# Designing a minibinder for a bacterial HAD family hydrolase

How can a small helical protein cover exposed aromatic rings while also satisfying the acidic and basic side chains around them? This site on a bacterial HAD family hydrolase poses that problem, because nonpolar surfaces favor burial, whereas charges are costly to bury without a partner.

Target sequence: MNIFFDVDQTLVHIDQHTNALRPGAREAMQRLKAAGHRVYVWSAAGLAHVERVVHLHGLSEWVDGMFDKDPRVEPRPDFIIDDDWFLVEKYGGHCVRQYRSVDPEDRELEAALQRLAELGHL

Starting binder, 63 residues: RRRSRGIARWLERKARREGNSRTGRIIRAYLDKARRLGWSSEFLYNVVKVEVPEIIAEFERAQ

Here is the predicted structure of the unmutated complex.
């Protein structure tokens, strides 16, 4: 499947002083790749923002493509992981809680993968 | 940019008119995110245009 991750409040917490990767983000991408999925990252903030976050956090090895968020994107999303419930309704996927601060106990990306496992995709 | 002028104020008024409707909840999610992440009016406009273009179409008609 083509699995698309949003950036802000999904993969990272970013504010004026912080750029922190969400717990389990690297592991989630690694597991999806190992299961034969394609992993993509996109943002309404634009391609340059996606590139900065992916490179800063050393995620490039597991990311098959990076995009501006565009409803006409190719490849098409099969499953999105996003903090915006209405986008999850639009594209299909799993809605995660907004990652608003550094929280080492956050397990939301693990829950997204558990949802994929329940659907038979892991 | 001039296309984005007044978007935040317009979205605030629109959200109040919409109440707890689906559209109202979507707009409040954007306003909340913009406030927390320090988005400019231009950035907010561009994000909403990408993700929910029908809201931007309405904003533009109201200008």
């Amino acid at each position: 499947m083509n699995i698309f991750f949003d950036v802000d409040q999904t993969l990272v917490h970013i504010d004026q002083h912080t750029n922190a990767l969400r717990p389990g983000a690297r592991e989630a991408m690694q597991r999806l790749k190992a299961a034969g999925h394609r992993v993509y990252v996109w943002s309404a903030a634009g391609l340059a923002h996606v590139e900065r976050v992916v490179h800063l956090h050393g995620l490039s090895e597991w990311v098959d493509g990076m995009f501006d968020k565009d409803p006409r994107v190719e490849p098409r999303p099969d499953f999105i992981i996003d903090d915006d419930w209405f986008l999850v309704e639009k594209y299909g996927g799993h809605c995660v809680r907004q990652y608003r601060s550094v929280d080492p106990e956050d397990r939301e990306l693990e829950a997204a993968l558990q949802r994929l496992a329940e659907l038979g995709h892991l | 940019r001039r296309r984005s002028r007044g978007i935040a104020r317009w979205l605030e008024r629109k959200a109040r008119r919409e109440g707890n409707s689906r559209t109202g909840r979507i707009i409040r999610a954007y306003l909340d995110k913009a406030r927390r992440l320090g988005w400019s009016s231009e950035f907010l406009y561009n994000v909403v245009k990408v993700e929910v273009p029908e809201i931007i179409a309405e904003f533009e008609r109201a200008q």

Every structure here, and every gain, loss or tie, is computed rather than measured. Each round makes one change to the baseline, the best binder so far, which at first is the starting design.

## Round 1: aspartate in place of Glu42

Problem: In what direction, if any, would aspartate in place of Glu42 move binding?

Solution: Predicted binding stays about level, and the baseline stands. Neither acid makes steady contact with the target from this position in the binder's helix 3.

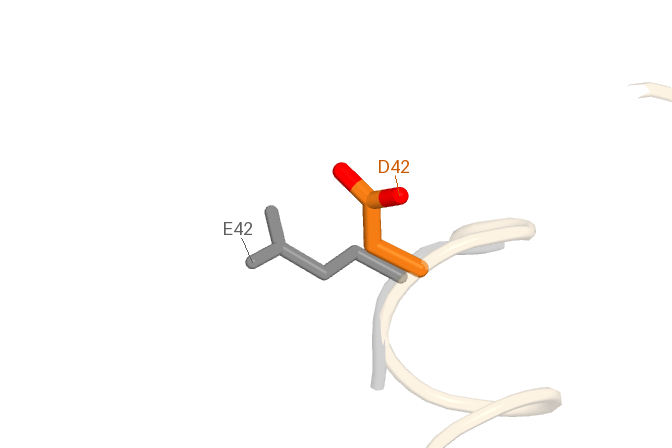
Aspartate in place of Glu42, with the old side chain gray and the new one orange; target residues, blue in other close-ups, are too distant to appear. Dashes in these pictures mark polar contacts in a single prediction; the text follows the consensus of the predictions, so the two can differ.

## Round 2: glutamate in place of Arg36

Problem: Is glutamate in place of Arg36 a change I'd regret ordering?

Solution: Probably; predicted binding gets worse. In helix 2, Arg36 hydrogen-bonds to the target's Gln9 and Gln98 and lies against its Arg100 despite their like charges. Glutamate removes that repulsion, yet the variant has no reliable placement, suggesting that arginine's contacts outweigh the cost.

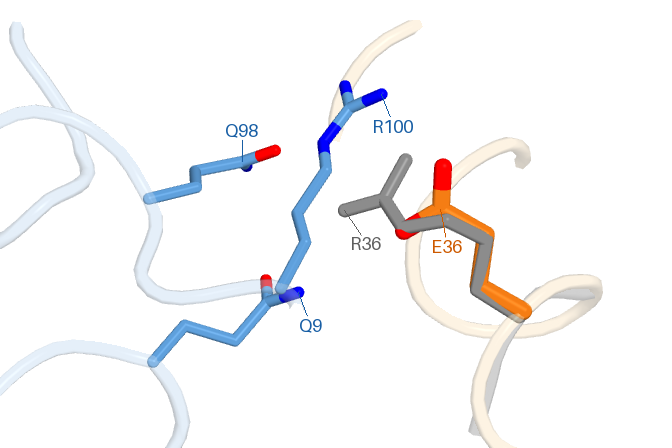
Glutamate in place of Arg36, overlaid on the baseline pose, with target Gln9, Gln98 and Arg100.

## Round 3: lysine in place of Arg36

Problem: How does lysine in place of Arg36 alter recognition of the target?

Solution: Modelled recognition worsens. Lysine keeps the charge, but the binder's placement becomes uncertain. The target's glutamines probably need arginine's flat guanidinium group, with its longer reach and wider spread of hydrogen-bond donors.

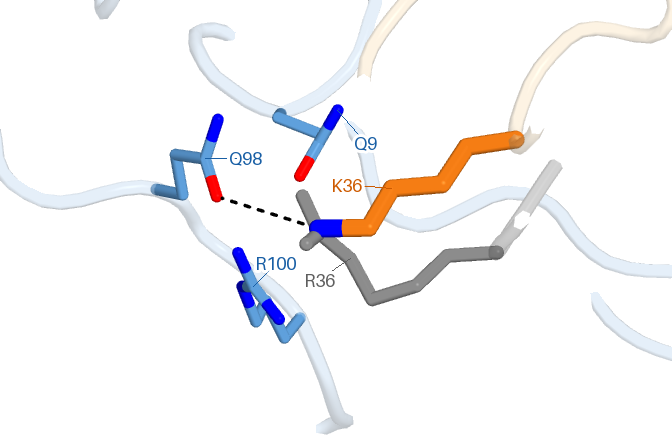
Lysine in place of Arg36, with target Gln9, Gln98 and Arg100.

## Round 4: glycine in place of Lys33

Problem: What is the expected binding outcome of glycine in place of Lys33?

Solution: Diminished binding is expected. Lys33, in helix 2, forms salt bridges with the target's Asp83 and Asp84. Glycine cannot supply these and may also loosen the helix; no dependable complex emerges.

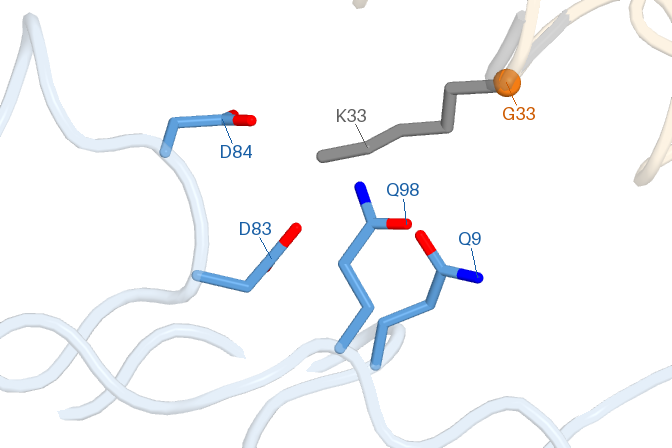
Glycine in place of Lys33, overlaid on the baseline pose, near target Asp83 and Asp84.

## Round 5: serine in place of Lys33

Problem: Which way, if any, would serine in place of Lys33 move binding?

Solution: Downward, in the prediction. The bound arrangement is again uncertain. Serine is polar but short and neutral, so it seems a poor partner for the target's aspartates.

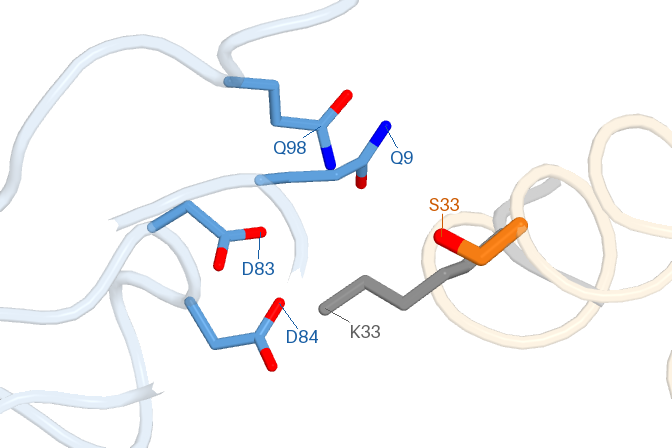
Serine in place of Lys33, overlaid on the baseline pose, near target Asp83 and Asp84.

## Round 6: lysine in place of Arg22

Problem: Would I regret ordering lysine in place of Arg22?

Solution: Probably; computed binding declines. Arg22, in helix 2, rests against the target's Trp85 and forms a salt bridge with its Glu89. The lysine variant docks unconvincingly, perhaps because a compact amine is less able to cover a ring while reaching an acid.

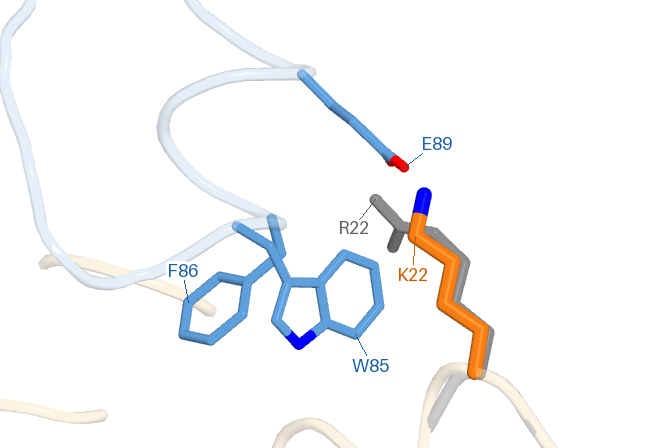
Lysine in place of Arg22, overlaid on the baseline pose, near target Trp85 and Glu89.

## Round 7: glutamate in place of Tyr30

Problem: How does glutamate in place of Tyr30 affect recognition?

Solution: Recognition is predicted to worsen. Tyr30, in helix 2, leans on the target's Phe86, whereas glutamate leaves the pose in doubt. Trading a ring for a charge beside that nonpolar surface is likely unfavorable.

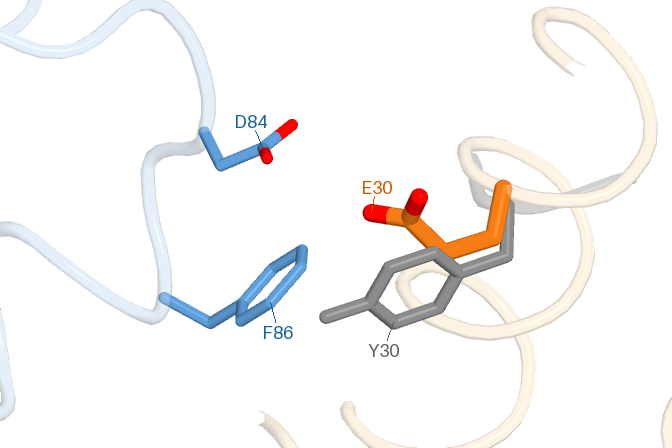
Glutamate in place of Tyr30, overlaid on the baseline pose, with target Asp84 and Phe86.

## Round 8: glutamine in place of Val47

Problem: What should we expect from glutamine in place of Val47?

Solution: Weaker predicted binding. Val47, in helix 3, fits against the target's Ala44. Glutamine gives no trustworthy pose, and its longer, polar side chain plausibly suits alanine's methyl group poorly.

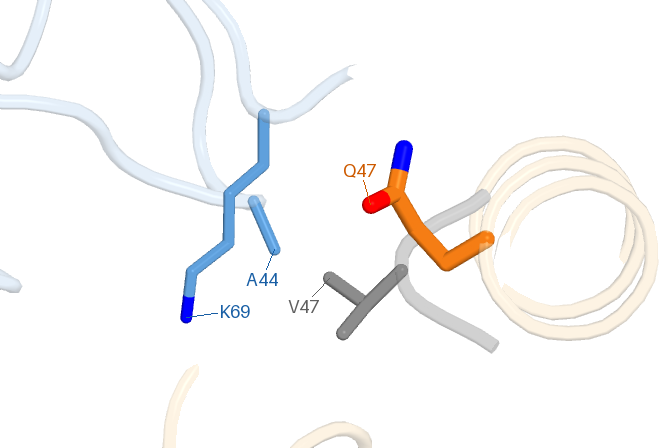
Glutamine in place of Val47, with target Ala44 and Lys69.

## Round 9: glutamine in place of Val50

Problem: In what direction, if any, does glutamine in place of Val50 shift binding?

Solution: Downward, as modelled. Val50, in helix 3, sits against the target's Lys69, while the variant's contacts are unresolved. Valine may be the better match for the hydrocarbon stem of that lysine.

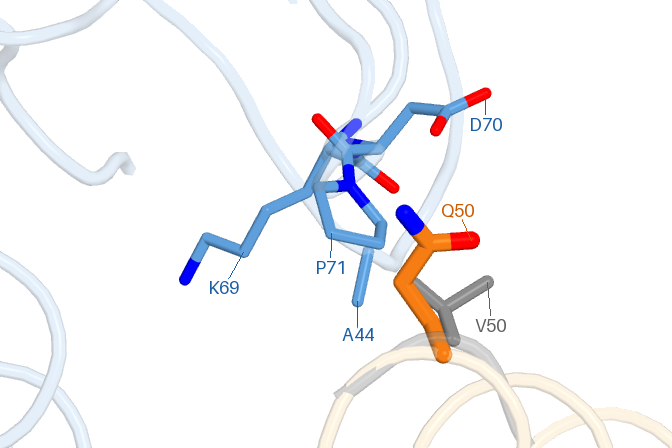
Glutamine in place of Val50, overlaid on the baseline pose, near target Ala44, Lys69 and Pro71.

## Round 10: methionine in place of Arg25

Problem: Is methionine in place of Arg25 an order I'd regret?

Solution: Probably; expected binding falls. Arg25, in helix 2, lies against the target's Trp85. Methionine can also pack against rings, yet yields no settled pose, so attraction between a cation and the aromatic face may matter.

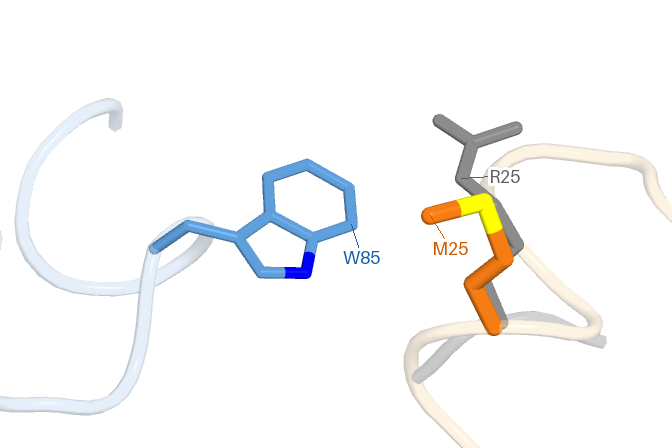
Methionine in place of Arg25, with target Trp85.

## Round 11: glutamine in place of Tyr30

Problem: What does glutamine in place of Tyr30 do to recognition?

Solution: Computed recognition worsens, and the binder cannot be placed reliably. Since a neutral amide loses out as glutamate does, the likelier shared cause is the missing ring against the target's Phe86.

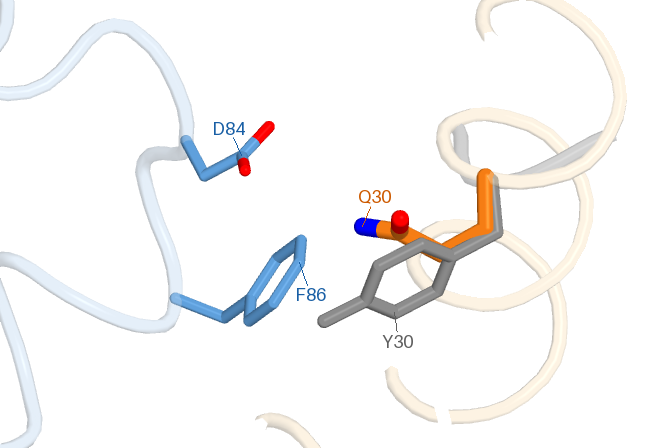
Glutamine in place of Tyr30, overlaid on the baseline pose, with target Asp84 and Phe86.

## Round 12: isoleucine in place of Arg22

Problem: What binding outcome is expected for isoleucine in place of Arg22?

Solution: Binding is predicted to diminish, with no clear docking geometry. Isoleucine might offer nonpolar surface to the target's Trp85 but cannot pair with its Glu89. Together with the lysine result, this suggests that arginine serves both roles.

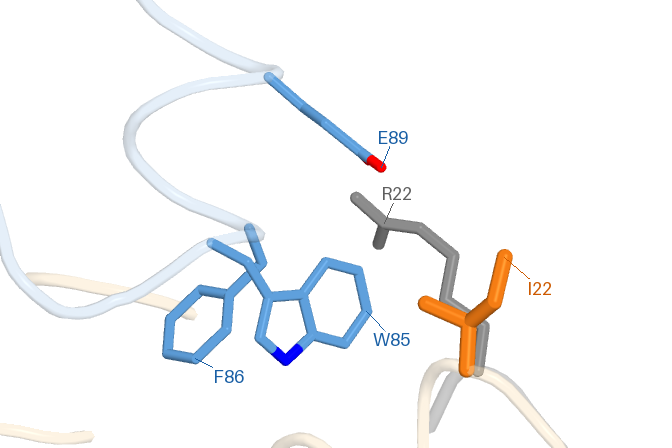
Isoleucine in place of Arg22, overlaid on the baseline pose, near target Trp85 and Glu89.

## Round 13: methionine in place of Ala29

Problem: Which way, if any, does methionine in place of Ala29 move binding?

Solution: Predicted binding moves downward. Ala29, in helix 2, only grazes the target's Phe86. Methionine makes the pose uncertain, possibly because there is too little room for it.

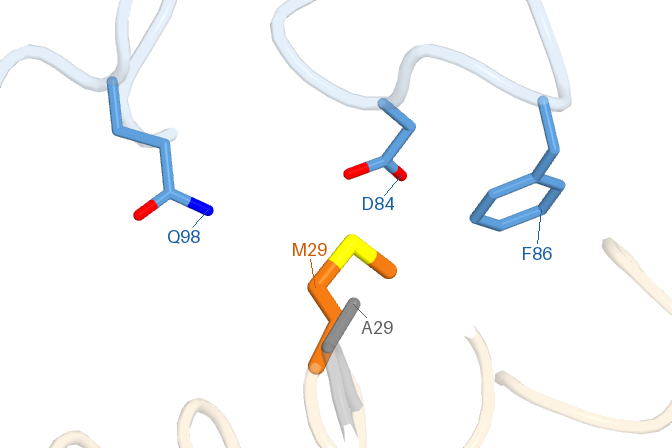
Methionine in place of Ala29, with target Asp84, Phe86 and Gln98.

## Round 14: tyrosine in place of Lys33

Problem: Would I regret choosing tyrosine in place of Lys33?

Solution: Probably; modelled binding worsens. The salt bridges to the target's Asp83 and Asp84 give way to an ill-defined complex. Small and large neutral replacements all fare worse, which points to the lost positive charge.

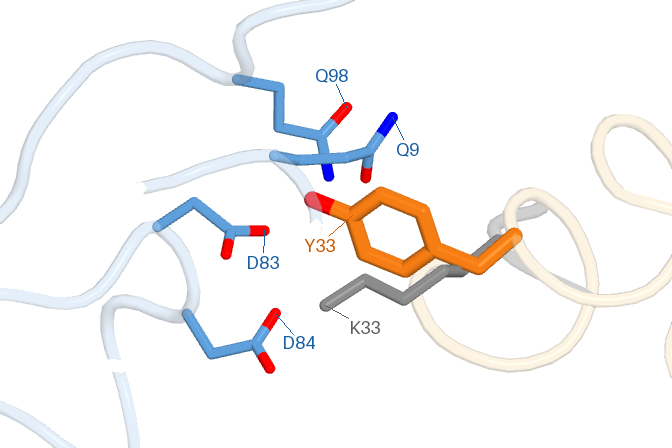
Tyrosine in place of Lys33, overlaid on the baseline pose, near target Asp83 and Asp84.

## Round 15: arginine in place of Phe43

Problem: How does arginine in place of Phe43 alter recognition?

Solution: Predicted recognition is about the same, so the change is not kept. Phe43, in helix 3, rests on the target's Ala45, which arginine merely brushes. Close aromatic packing appears dispensable here.

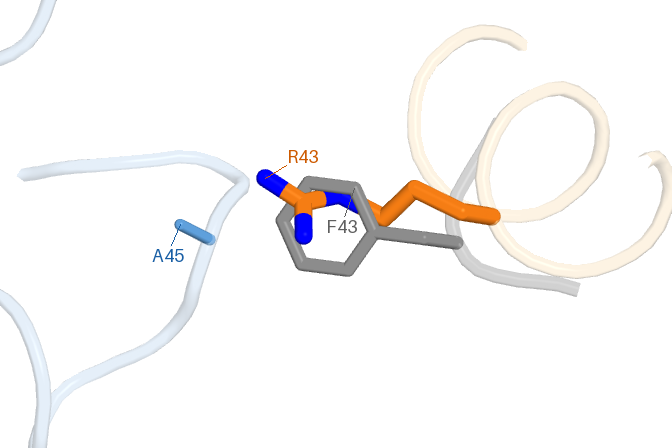
Arginine in place of Phe43, with target Ala45.

## Round 16: aspartate in place of Phe43

Problem: What is the expected result of aspartate in place of Phe43?

Solution: Poorer computed binding, without a dependable pose. Phenylalanine and arginine both have the length to reach the target's Ala45. Aspartate may be too short, or its negative charge may be unwelcome.

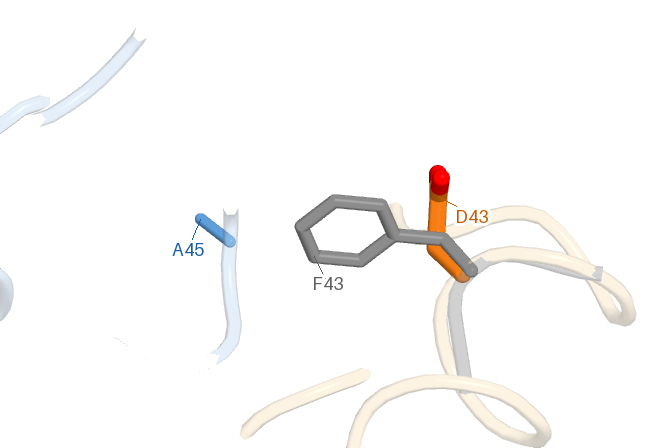
Aspartate in place of Phe43, overlaid on the baseline pose, with target Ala45.

## Round 17: isoleucine in place of Val48

Problem: In what direction, if any, would isoleucine in place of Val48 move binding?

Solution: Sharply upward in the prediction, and this variant becomes the baseline. Neither side chain steadily touches the target from this helix 3 position, so contacts do not explain the gain. The extra carbon might improve the binder's own packing.

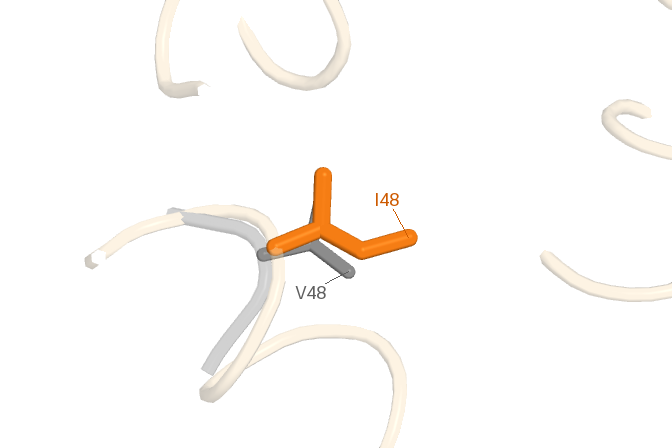
Isoleucine in place of Val48, with no target residue near enough to draw.

## Round 18: aspartate in place of Glu42

Problem: With Ile48 in the baseline, would I regret ordering aspartate in place of Glu42?

Solution: No; predicted binding improves greatly, and the change is kept. Neither acid has a lasting target contact, leaving the gain unexplained. The same change is roughly neutral in round 1, so its effect appears to depend on Ile48.

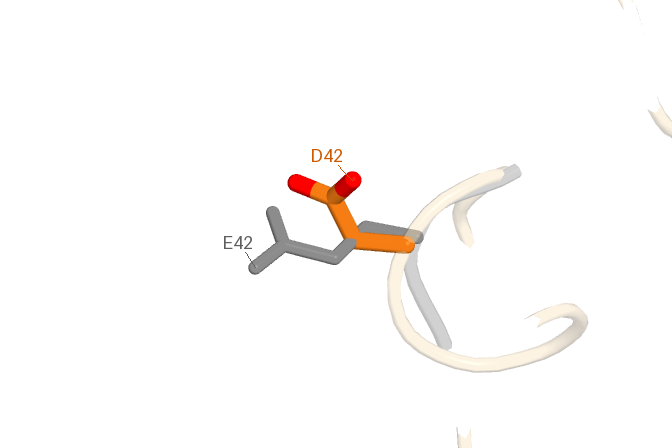
Aspartate in place of Glu42, with no target residue near enough to draw.

## What this target wants from a binder

The best design carries Ile48 and Asp42 and is predicted to bind far better than the start. Its confidently modelled interface retains the original contacts, and binder Val50 now also meets the target's Ala44.

Final sequence: RRRSRGIARWLERKARREGNSRTGRIIRAYLDKARRLGWSSDFLYNVIKVEVPEIIAEFERAQ

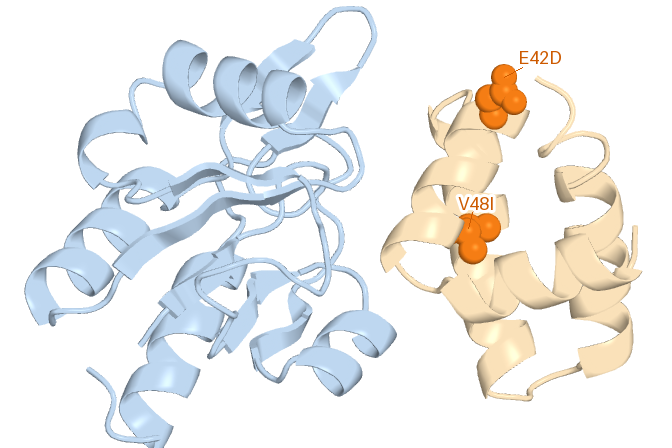
The final complex, with the target pale blue, the binder pale orange and the changed side chains, Asp42 and Ile48, as orange spheres.

On the binder's helix 2, the predictions favor arginine at 22 and 25 against the target's Trp85, an aromatic ring at 30 against its Phe86, and a small residue at 29. They also favor a positive charge at 33 for the target's Asp83 and Asp84, and arginine at 36 for its Gln9 and Gln98. On helix 3, they favor compact nonpolar residues at 47 and 50, accept phenylalanine or arginine at 43, and reward Ile48 with Asp42, although neither steadily touches the target.

Other modelled contacts go untested. Binder Ile26 and Val52 lie against the target's Phe86, while binder Asp32 and Glu51 form salt bridges with its Arg100 and Lys69, respectively.

The predictions argue against treating lysine as a stand-in for arginine at binder positions 22 and 36, neutralizing 22, 25 or 33, enlarging 29, placing glutamine at 30, 47 or 50, and introducing an acid at 30, 36 or 43.